# A nanobody interface with Hanseniaspora acyl carrier protein

A surface that mixes hydrophobic and charged side chains poses a chemical problem: a binder must cover the nonpolar groups without leaving nearby charges cut off from water or a partner. This site on the acyl carrier protein of Hanseniaspora was such a surface, with leucine, valine and phenylalanine lying among lysines and glutamates.

Target sequence: MFRQIARLSTQQFRQPLTRLAYTPARFYATKQELVSDKLNDIVKTFVEEKGIKLPTALNDNMKLNEDLKLDSLDKVELIVAIEEEFELEINDEASDSFENLSQIKTFLNEKS

Starting nanobody (VHH) sequence: EVQLVESGGGLVQAGGSLRLSCVASGIDIRYDLLAWYRQPPGNERDWVATIVFKITQYADSVKGRFTVSRDNAKNTLYLQMNSLEPEDTATYYCWDDDRRIWGQGTLVTVSS

Predicted starting complex, target first:
Amino acid sequence: MFRQIARLSTQQFRQPLTRLAYTPARFYATKQELVSDKLNDIVKTFVEEKGIKLPTALNDNMKLNEDLKLDSLDKVELIVAIEEEFELEINDEASDSFENLSQIKTFLNEKS
Amino acid sequence: EVQLVESGGGLVQAGGSLRLSCVASGIDIRYDLLAWYRQPPGNERDWVATIVFKITQYADSVKGRFTVSRDNAKNTLYLQMNSLEPEDTATYYCWDDDRRIWGQGTLVTVSS
């Protein structure tokens, strides 16, 4: 992988190397935090609209079927809701692989 | 060859509007957390706004006046600046948080 070398070479001609090392102060939530919060909101709303009462607050280890009580049709509908809110497509192989919330969050954070 | 290029800066009277653009090349910014920063003369770079997916965040000083958006088909980040004040005078930079790269900046001067 040569991205680091190419990035450094390109940026050297724009400004002194000190600009390449500059990392801005972060006053905003991270991508991971925003994705997690948004997905939790989607799942919570979805479960409430289905009339499913959860025994505990949502956590990442909850399984879609066993803990969230979602059947196969519910899972498809949830994936569509996620696709709409994140403006992306989730292919059948990926969507079929999701067993818990953590896996979905990982998928969304690794999208690039 | 990877770069972010800002444009749309210029001289504008207080109360006016400008739209800044940041075009990405060599990378796809569709899923990245993107931000606008600004550097007033003689000061540090300050965070202005952030966008990832449909989620936006704004510094208190610009809320209600500035709007961040993106056009994924054009691989472009925008900042619509309304009701400009002399205190908004700065060089505006786009920042790709996922890839840790800066644009070169575009100067905005707001005269009273």
């Amino acid at each position: 992988m040569f991205r680091q070398i190419a990035r450094l070479s390109t940026q050297q001609f724009r400004q002194p190397l000190t600009r390449l090392a500059y990392t801005p102060a972060r006053f905003y939530a991270t991508k991971q935090e925003l994705v997690s919060d948004k997905l939790n909101d989607i799942v919570k709303t979805f479960v409430e609209e289905k009339g499913i009462k959860l025994p505990t607050a949502l956590n990442d280890n909850m399984k879609l079927n066993e803990d969230l009580k979602l059947d196969s049709l519910d899972k498809v509908e949830l994936i569509v809701a996620i696709e709409e809110e994140f403006e992306l497509e989730i292919n059948d192989e990926a969507s079929d692989s999701f067993e818990n919330l953590s896996q979905i969050k990982t998928f969304l954070n690794e999208k690039s | 060859e990877v770069q972010l290029v800002e444009s749309g800066g210029g001289l504008v009277q207080a109360g006016g509007s400008l739209r800044l653009s940041c075009v990405a090349s060599g990378i796809d910014i569709r899923y990245d957390l993107l931000a606008w920063y600004r550097q007033p003369p003689g000061n540090e770079r300050d965070w202005v706004a952030t966008i990832v997916f449909k989620i936006t965040q704004y510094a208190d000083s610009v809320k209600g006046r500035f709007t961040v958006s993106r056009d994924n088909a054009k691989n472009t980040l925008y900042l619509q600046m309304n009701s400009l004040e002399p205190e908004d005078t700065a060089t505006y930079y786009c920042w790709d948080d996922d890839r840790r790269i800066w644009g070169q900046g575009t100067l905005v001067t707001v005269s009273s």

All structures and outcomes here came from computation, and none rests on a measured affinity. Residues are numbered sequentially along each chain, not by an antibody scheme. Each variant was made from and compared with the template, meaning the best design up to that point.

## CDR1 and CDR2 around the target's Lys31 and Phe86

The first variant combined Tyr31→Pro, Leu33→Glu and Ile55→Val and was predicted to be strongly deleterious. In the template, binder Tyr31 made a backbone hydrogen bond to target Lys31 and lay against Leu88, Lys111 and Ser112. Leu33 touched target Tyr28 and Lys31, and Ile55 touched target Leu34 and Lys38. The variant could not be placed reliably. Proline may have distorted CDR1, or glutamate may have been costly to bury, but no single change could be blamed.

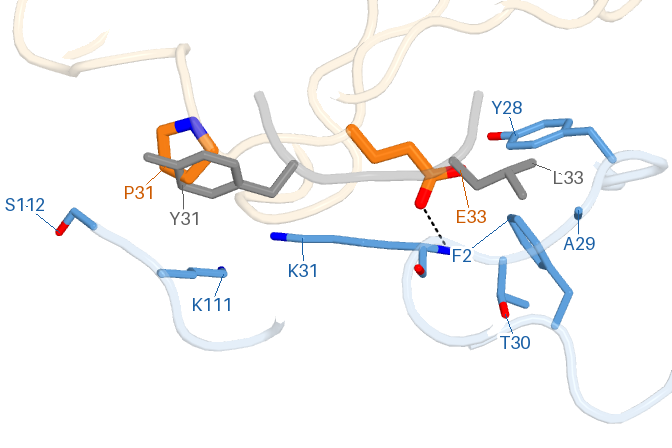
Tyr31→Pro and Leu33→Glu near target Tyr28, Lys31 and Lys111, with old side chains gray, new ones orange and target residues blue. These views use one predicted model apiece and draw its polar contacts as dashes; the text counts only contacts that most of the models share.

Changing CDR1 by Tyr31→Lys, Asp32→Gly and Leu33→Gln was predicted to be neutral. In a shifted pose, the new lysine kept the backbone bond, formed a salt bridge with target Glu110 and bonded to the backbone of Phe107. Gln33 retained leucine's packing and added hydrogen bonds to the target backbone at Ala29 and Lys31, while Gly32 made no lasting contact. Losses elsewhere, including the salt bridge from binder Asp98 to target Lys31, may have offset these gains.

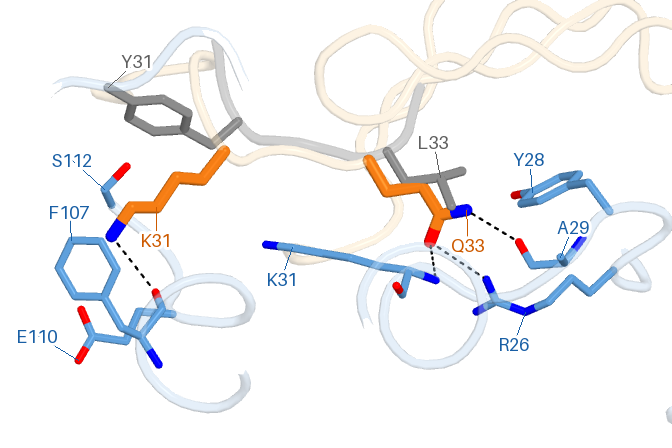
Tyr31→Lys and Leu33→Gln with target Tyr28, Ala29, Lys31, Phe107 and Glu110.

For Tyr31→Ser alone, the prediction was also neutral. Serine gave up the ring's packing but kept the backbone bond to target Lys31 and hydrogen-bonded to Ser112. The pose adjusted, bringing binder Phe53 against target Leu88. An aromatic ring therefore seemed dispensable at position 31.

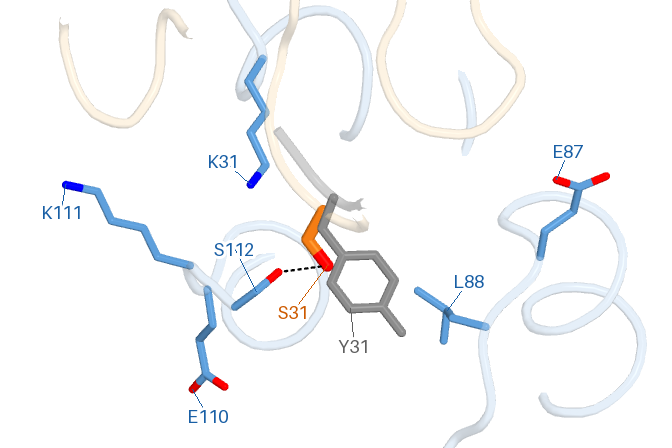
Tyr31→Ser beside target Lys31, Leu88 and Ser112.

In CDR2, Phe53→Gln was predicted to be strongly deleterious. The phenyl ring had rested on target Val35 and Phe86, and without it no dependable complex emerged. A flexible, polar amide was probably a poor substitute for a broad ring on this hydrophobic patch.

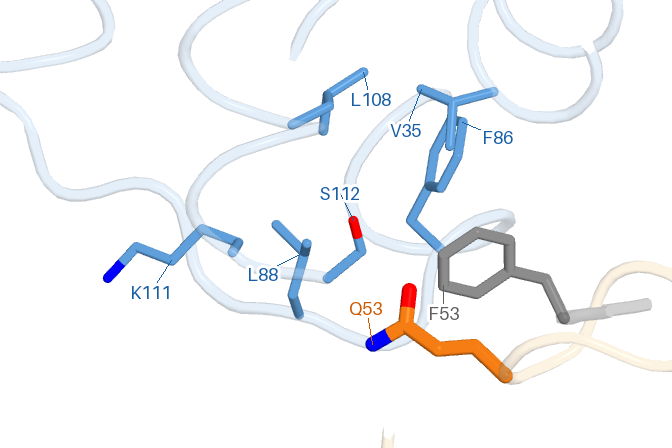
Phe53→Gln near target Val35, Phe86 and Leu88.

Leu33→Arg likewise had a strongly deleterious predicted effect. Leucine had fitted against target Tyr28 and Lys31, whereas the arginine variant had no well-defined binding mode. Its length, and a positive charge close to the target lysine, were plausible causes.

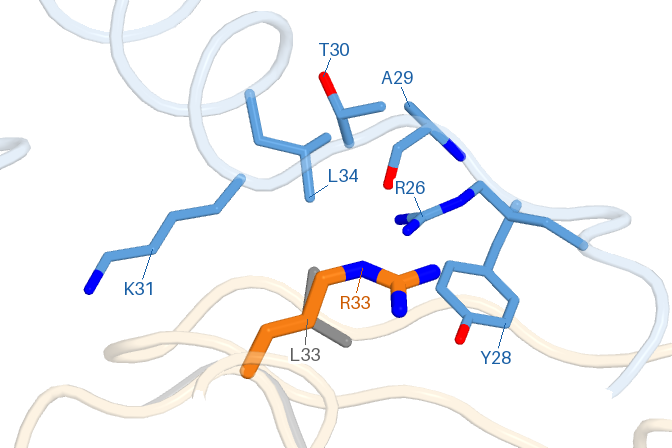
Leu33→Arg, laid onto the template's pose, near target Arg26, Tyr28 and Lys31.

The Tyr31→His variant was predicted to be deleterious. Histidine preserved the backbone bond and the contact with target Ser112, but exchanged packing on Leu88 and Lys111 for a hydrogen bond to the Lys111 backbone. Binder Trp102 also lost its packing against target Tyr22. Since serine had shed the tyrosine's packing without penalty, the contacts did not clearly explain this result.

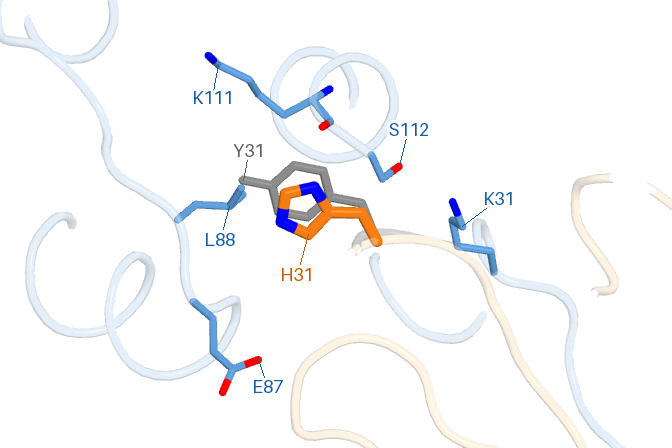
Tyr31→His with target Lys31, Leu88, Lys111 and Ser112.

## CDR3 and the target segment from Thr23 to Tyr28

Together, Tyr31→His, Trp95→Leu and Asp97→Tyr were predicted to be strongly deleterious. Trp95 had covered target Pro24, and Asp97 had formed a salt bridge with target Arg26 and a hydrogen bond to Tyr28. Leu95 found no stable partner, Tyr97 only grazed target Thr23, and binder Leu33 and Thr50 came away from target Tyr28. The penalty exceeded that of His31 alone, suggesting that the CDR3 changes added to it, although their shares were unresolved.

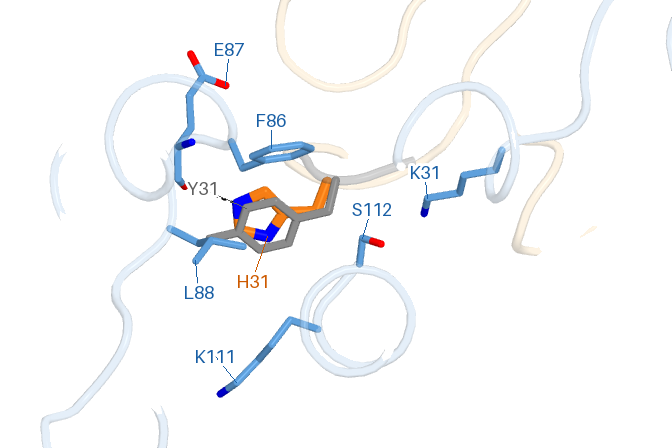
Tyr31→His in the combined variant, near target Lys31, Glu87 and Leu88.

Asp97→Asn was predicted to be neutral, so the starting design remained the template. Asparagine lost the salt bridge with target Arg26 but still hydrogen-bonded to Tyr28. The charge appeared unnecessary when a polar group of similar shape took its place.

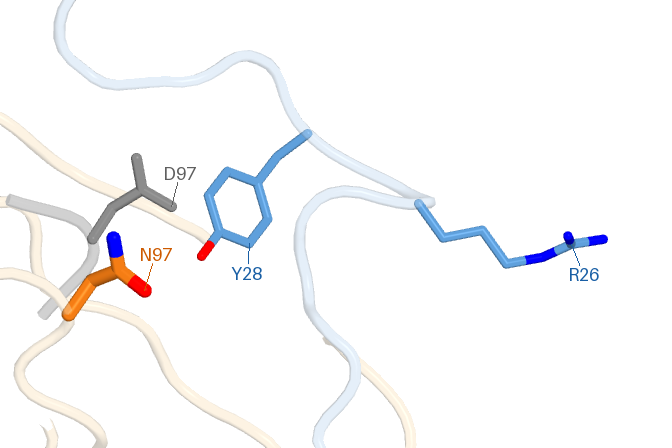
Asp97→Asn beside target Arg26 and Tyr28.

## CDR2 and the surface around target Phe86

Lys54→Thr was predicted to be beneficial and entered the template. Lysine had hydrogen-bonded to the backbone of target Glu84. Threonine bonded to the backbone of Glu85 instead and stayed against Glu87. As the pose moved, binder Phe53 reached target Leu88, while binder Arg100 and Trp102 released target Thr23 and Tyr22, respectively. A short, less flexible hydrogen-bonding residue may have seated CDR2 better, even beside acidic groups that might seem to invite lysine.

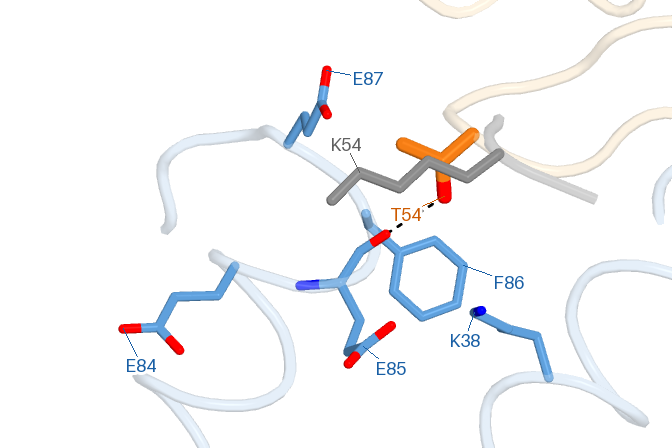
Lys54→Thr with target Glu84, Glu85, Phe86 and Glu87.

Phe53→Tyr, also predicted to be beneficial, was carried forward with Thr54. The ring remained on target Val35 and Phe86, traded contact with Leu88 for Leu108, and gained a hydrogen bond to the Leu108 backbone. Tyrosine probably suited the site because it preserved the hydrophobic cover while its hydroxyl found a partner at the edge of the patch.

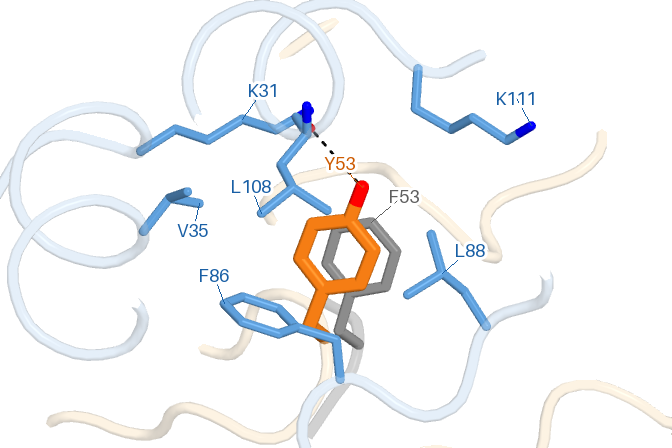
Phe53→Tyr among target Val35, Phe86, Leu88 and Leu108.

The prediction for Thr54→Ala was deleterious. In the updated template, threonine touched target Phe86 and Glu87 and bonded to the Glu85 backbone. Alanine kept only the Glu87 contact. Small size was thus apparently insufficient without threonine's hydroxyl and branched shape.

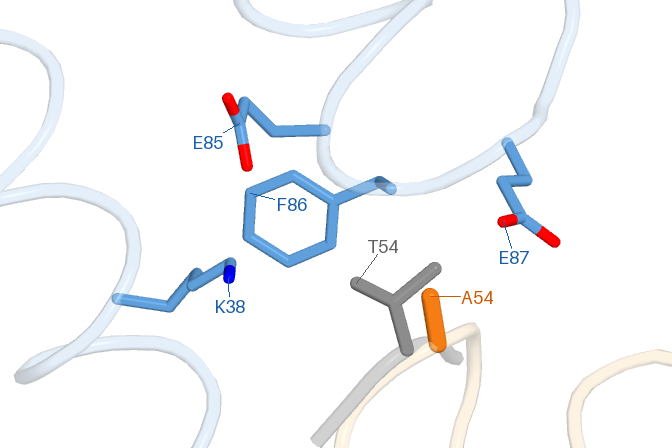
Thr54→Ala next to target Glu85, Phe86 and Glu87.

A variant carrying Leu33→Asn, Val52→Ile and Tyr53→Gly was predicted to be strongly deleterious. No reliable pose was obtained. Glycine removed the ring that had covered target Val35, Phe86 and Leu108, a likely cost given the earlier glutamine result at this position. However, the other changes could also have disturbed the packing of Leu33 on target Tyr28 and Lys31, or of Val52 on target Lys31 and Leu34.

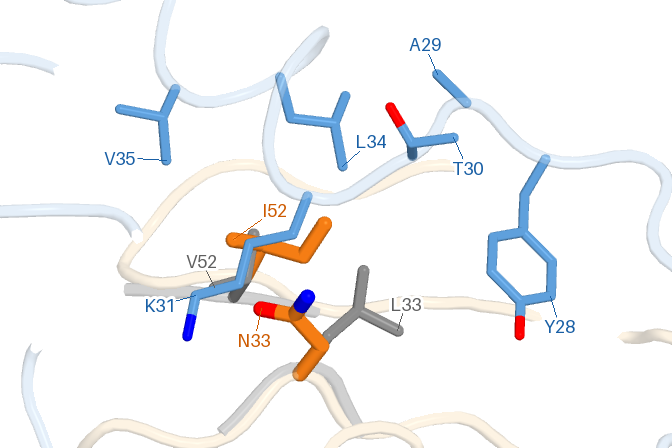
Val52→Ile and Leu33→Asn, laid onto the template's pose, near target Tyr28, Lys31 and Leu34.

## The target's Lys31 helix and its flanking surfaces

The combination of Tyr31→Phe, Gln57→Val and Arg100→Lys was predicted to be beneficial and became the template. Phe31 kept the backbone bond to target Lys31 and the packing on Lys111 and Ser112, but left Leu88. Val57 stayed against target Leu34 without glutamine's bond to the Ala29 backbone. Arg100 had by then regained its bond to target Thr23, whereas Lys100 made no persistent contact.

The pose also shifted, separating binder Leu33, Thr50 and Asp97 from target Tyr28. Valine may have been a better nonpolar neighbor for target Leu34, but the contacts mostly showed losses and did not explain the gain. No individual change could be credited.

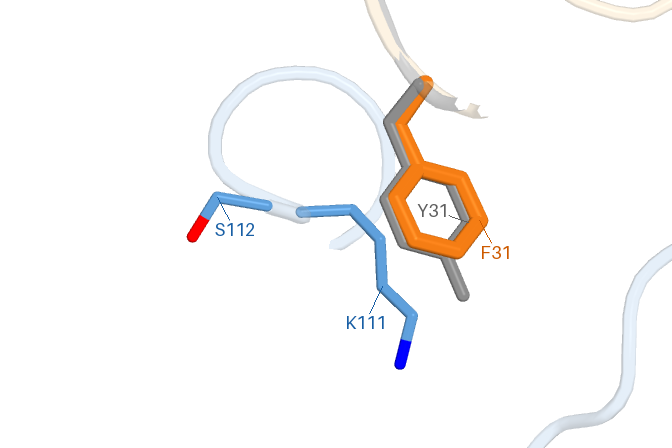
Tyr31→Phe near target Lys111 and Ser112, with the old binder laid onto the new pose.

On this template, Leu33→His was predicted to be deleterious. Leucine had touched only target Lys31, while histidine also reached Tyr28 and Thr30 in an altered pose. Wider contact evidently did not ensure a better fit, perhaps because a rigid polar ring was harder to accommodate than leucine or the flexible glutamine tried earlier.

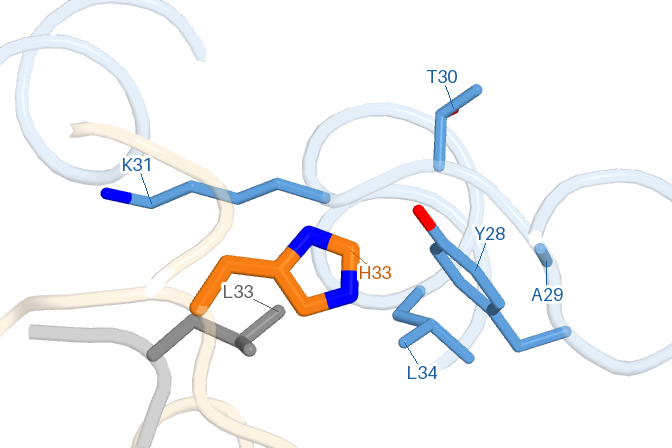
Leu33→His with target Tyr28, Thr30 and Lys31.

Introducing Asp32→Asn, Tyr53→Gln and Trp95→Ser gave a strongly deleterious prediction. Gln53 retained contact with target Phe86 but lost Val35 and Leu108, including the backbone hydrogen bond. The salt bridge between binder Asp98 and target Lys31 also disappeared. Positions 32 and 95 had little or no target contact before or after, which pointed to the missing ring, although indirect effects on loop shape could not be excluded.

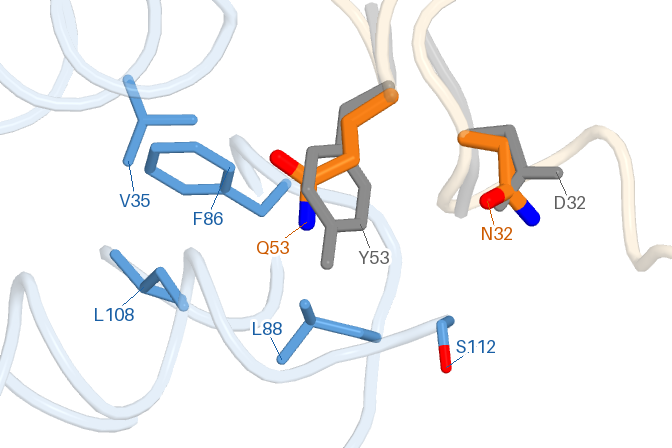
Tyr53→Gln and Asp32→Asn near target Val35, Phe86, Leu108 and Ser112, with the old binder laid onto the new pose.

Val52→Tyr, Tyr53→Phe and Lys100→Val were jointly predicted to be strongly deleterious. The binder's placement became uncertain. Val52 had sat against target Lys31 and Leu34, where tyrosine may have been too bulky, and Phe53 lacked the hydroxyl for bonding to target Leu108. Because phenylalanine had supported a defined pose earlier and Lys100 had no lasting partner, crowding at position 52 was a reasonable but untested explanation.

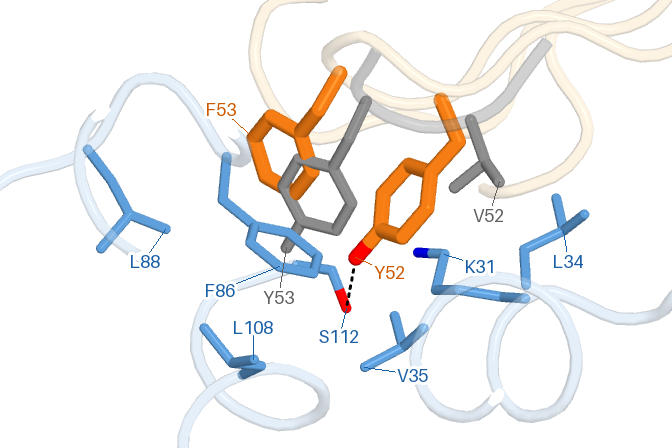
Val52→Tyr and Tyr53→Phe with target Lys31, Leu34, Val35, Phe86 and Leu108.

The reversion Thr54→Lys was predicted to be deleterious. Lysine formed a salt bridge with target Glu87 but gave up the Glu85 backbone bond and the Phe86 contact, and neighboring binder Tyr53 no longer packed against target Leu108. An ion pair apparently did not repay the loss of close fit.

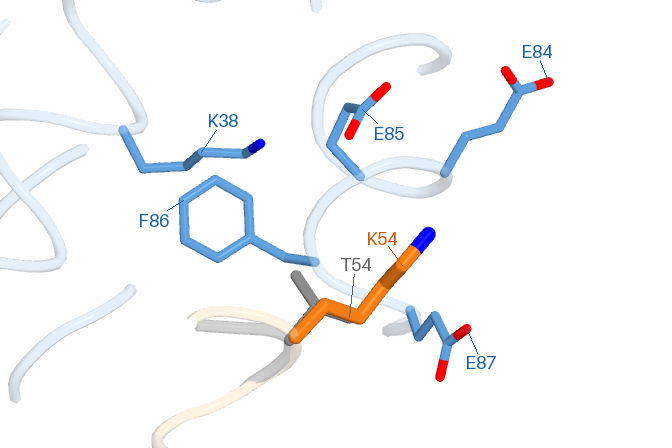
Thr54→Lys beside target Glu85, Phe86 and Glu87.

## The interface as a whole

The best design overall carried Tyr31→Phe, Phe53→Tyr, Lys54→Thr, Gln57→Val and Arg100→Lys. Relative to the start, these changes were together predicted to be strongly beneficial, and the interface was modelled with confidence.

Final nanobody sequence: EVQLVESGGGLVQAGGSLRLSCVASGIDIRFDLLAWYRQPPGNERDWVATIVYTITVYADSVKGRFTVSRDNAKNTLYLQMNSLEPEDTATYYCWDDDRKIWGQGTLVTVSS

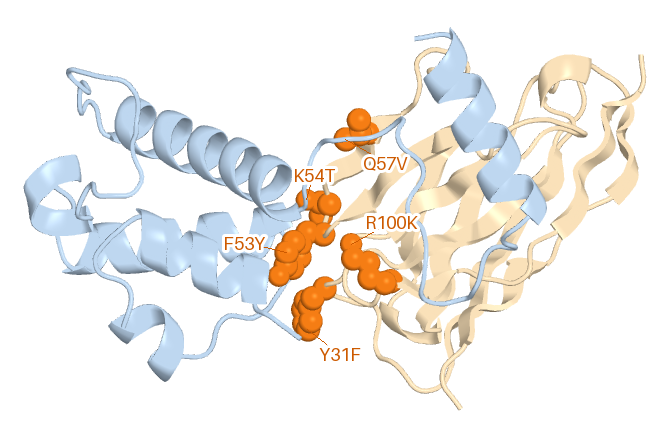
The whole final complex, with the target pale blue, the binder pale orange and side chains that differ from the start as orange spheres.

The predictions favored an interface centered on CDR2. Binder position 53 called for an aromatic ring over target Val35 and Phe86, preferably tyrosine, which also bonded to the Leu108 backbone. Position 54 did best with threonine, a short side chain able to hydrogen-bond to the backbone of target Glu85. Aliphatic residues at 52, 55 and 57 covered target Leu34 and its helical neighbors, although none was varied alone.

Around target Lys31, the favored design supplied leucine at binder position 33, a salt bridge from Asp98 and a backbone hydrogen bond from position 31, where phenylalanine, tyrosine and serine were all accommodated. Framework Trp47 and Thr50 met target Phe27, and Trp102 met target Pro24.

The predictions disfavored removing the ring at 53, alanine or lysine at 54, arginine or histidine at 33, and histidine at 31. Combined changes also cast doubt on proline at 31 and a bulky ring at 52. Overall, they favored well-fitted nonpolar packing and hydrogen bonds to the target backbone over additional salt bridges.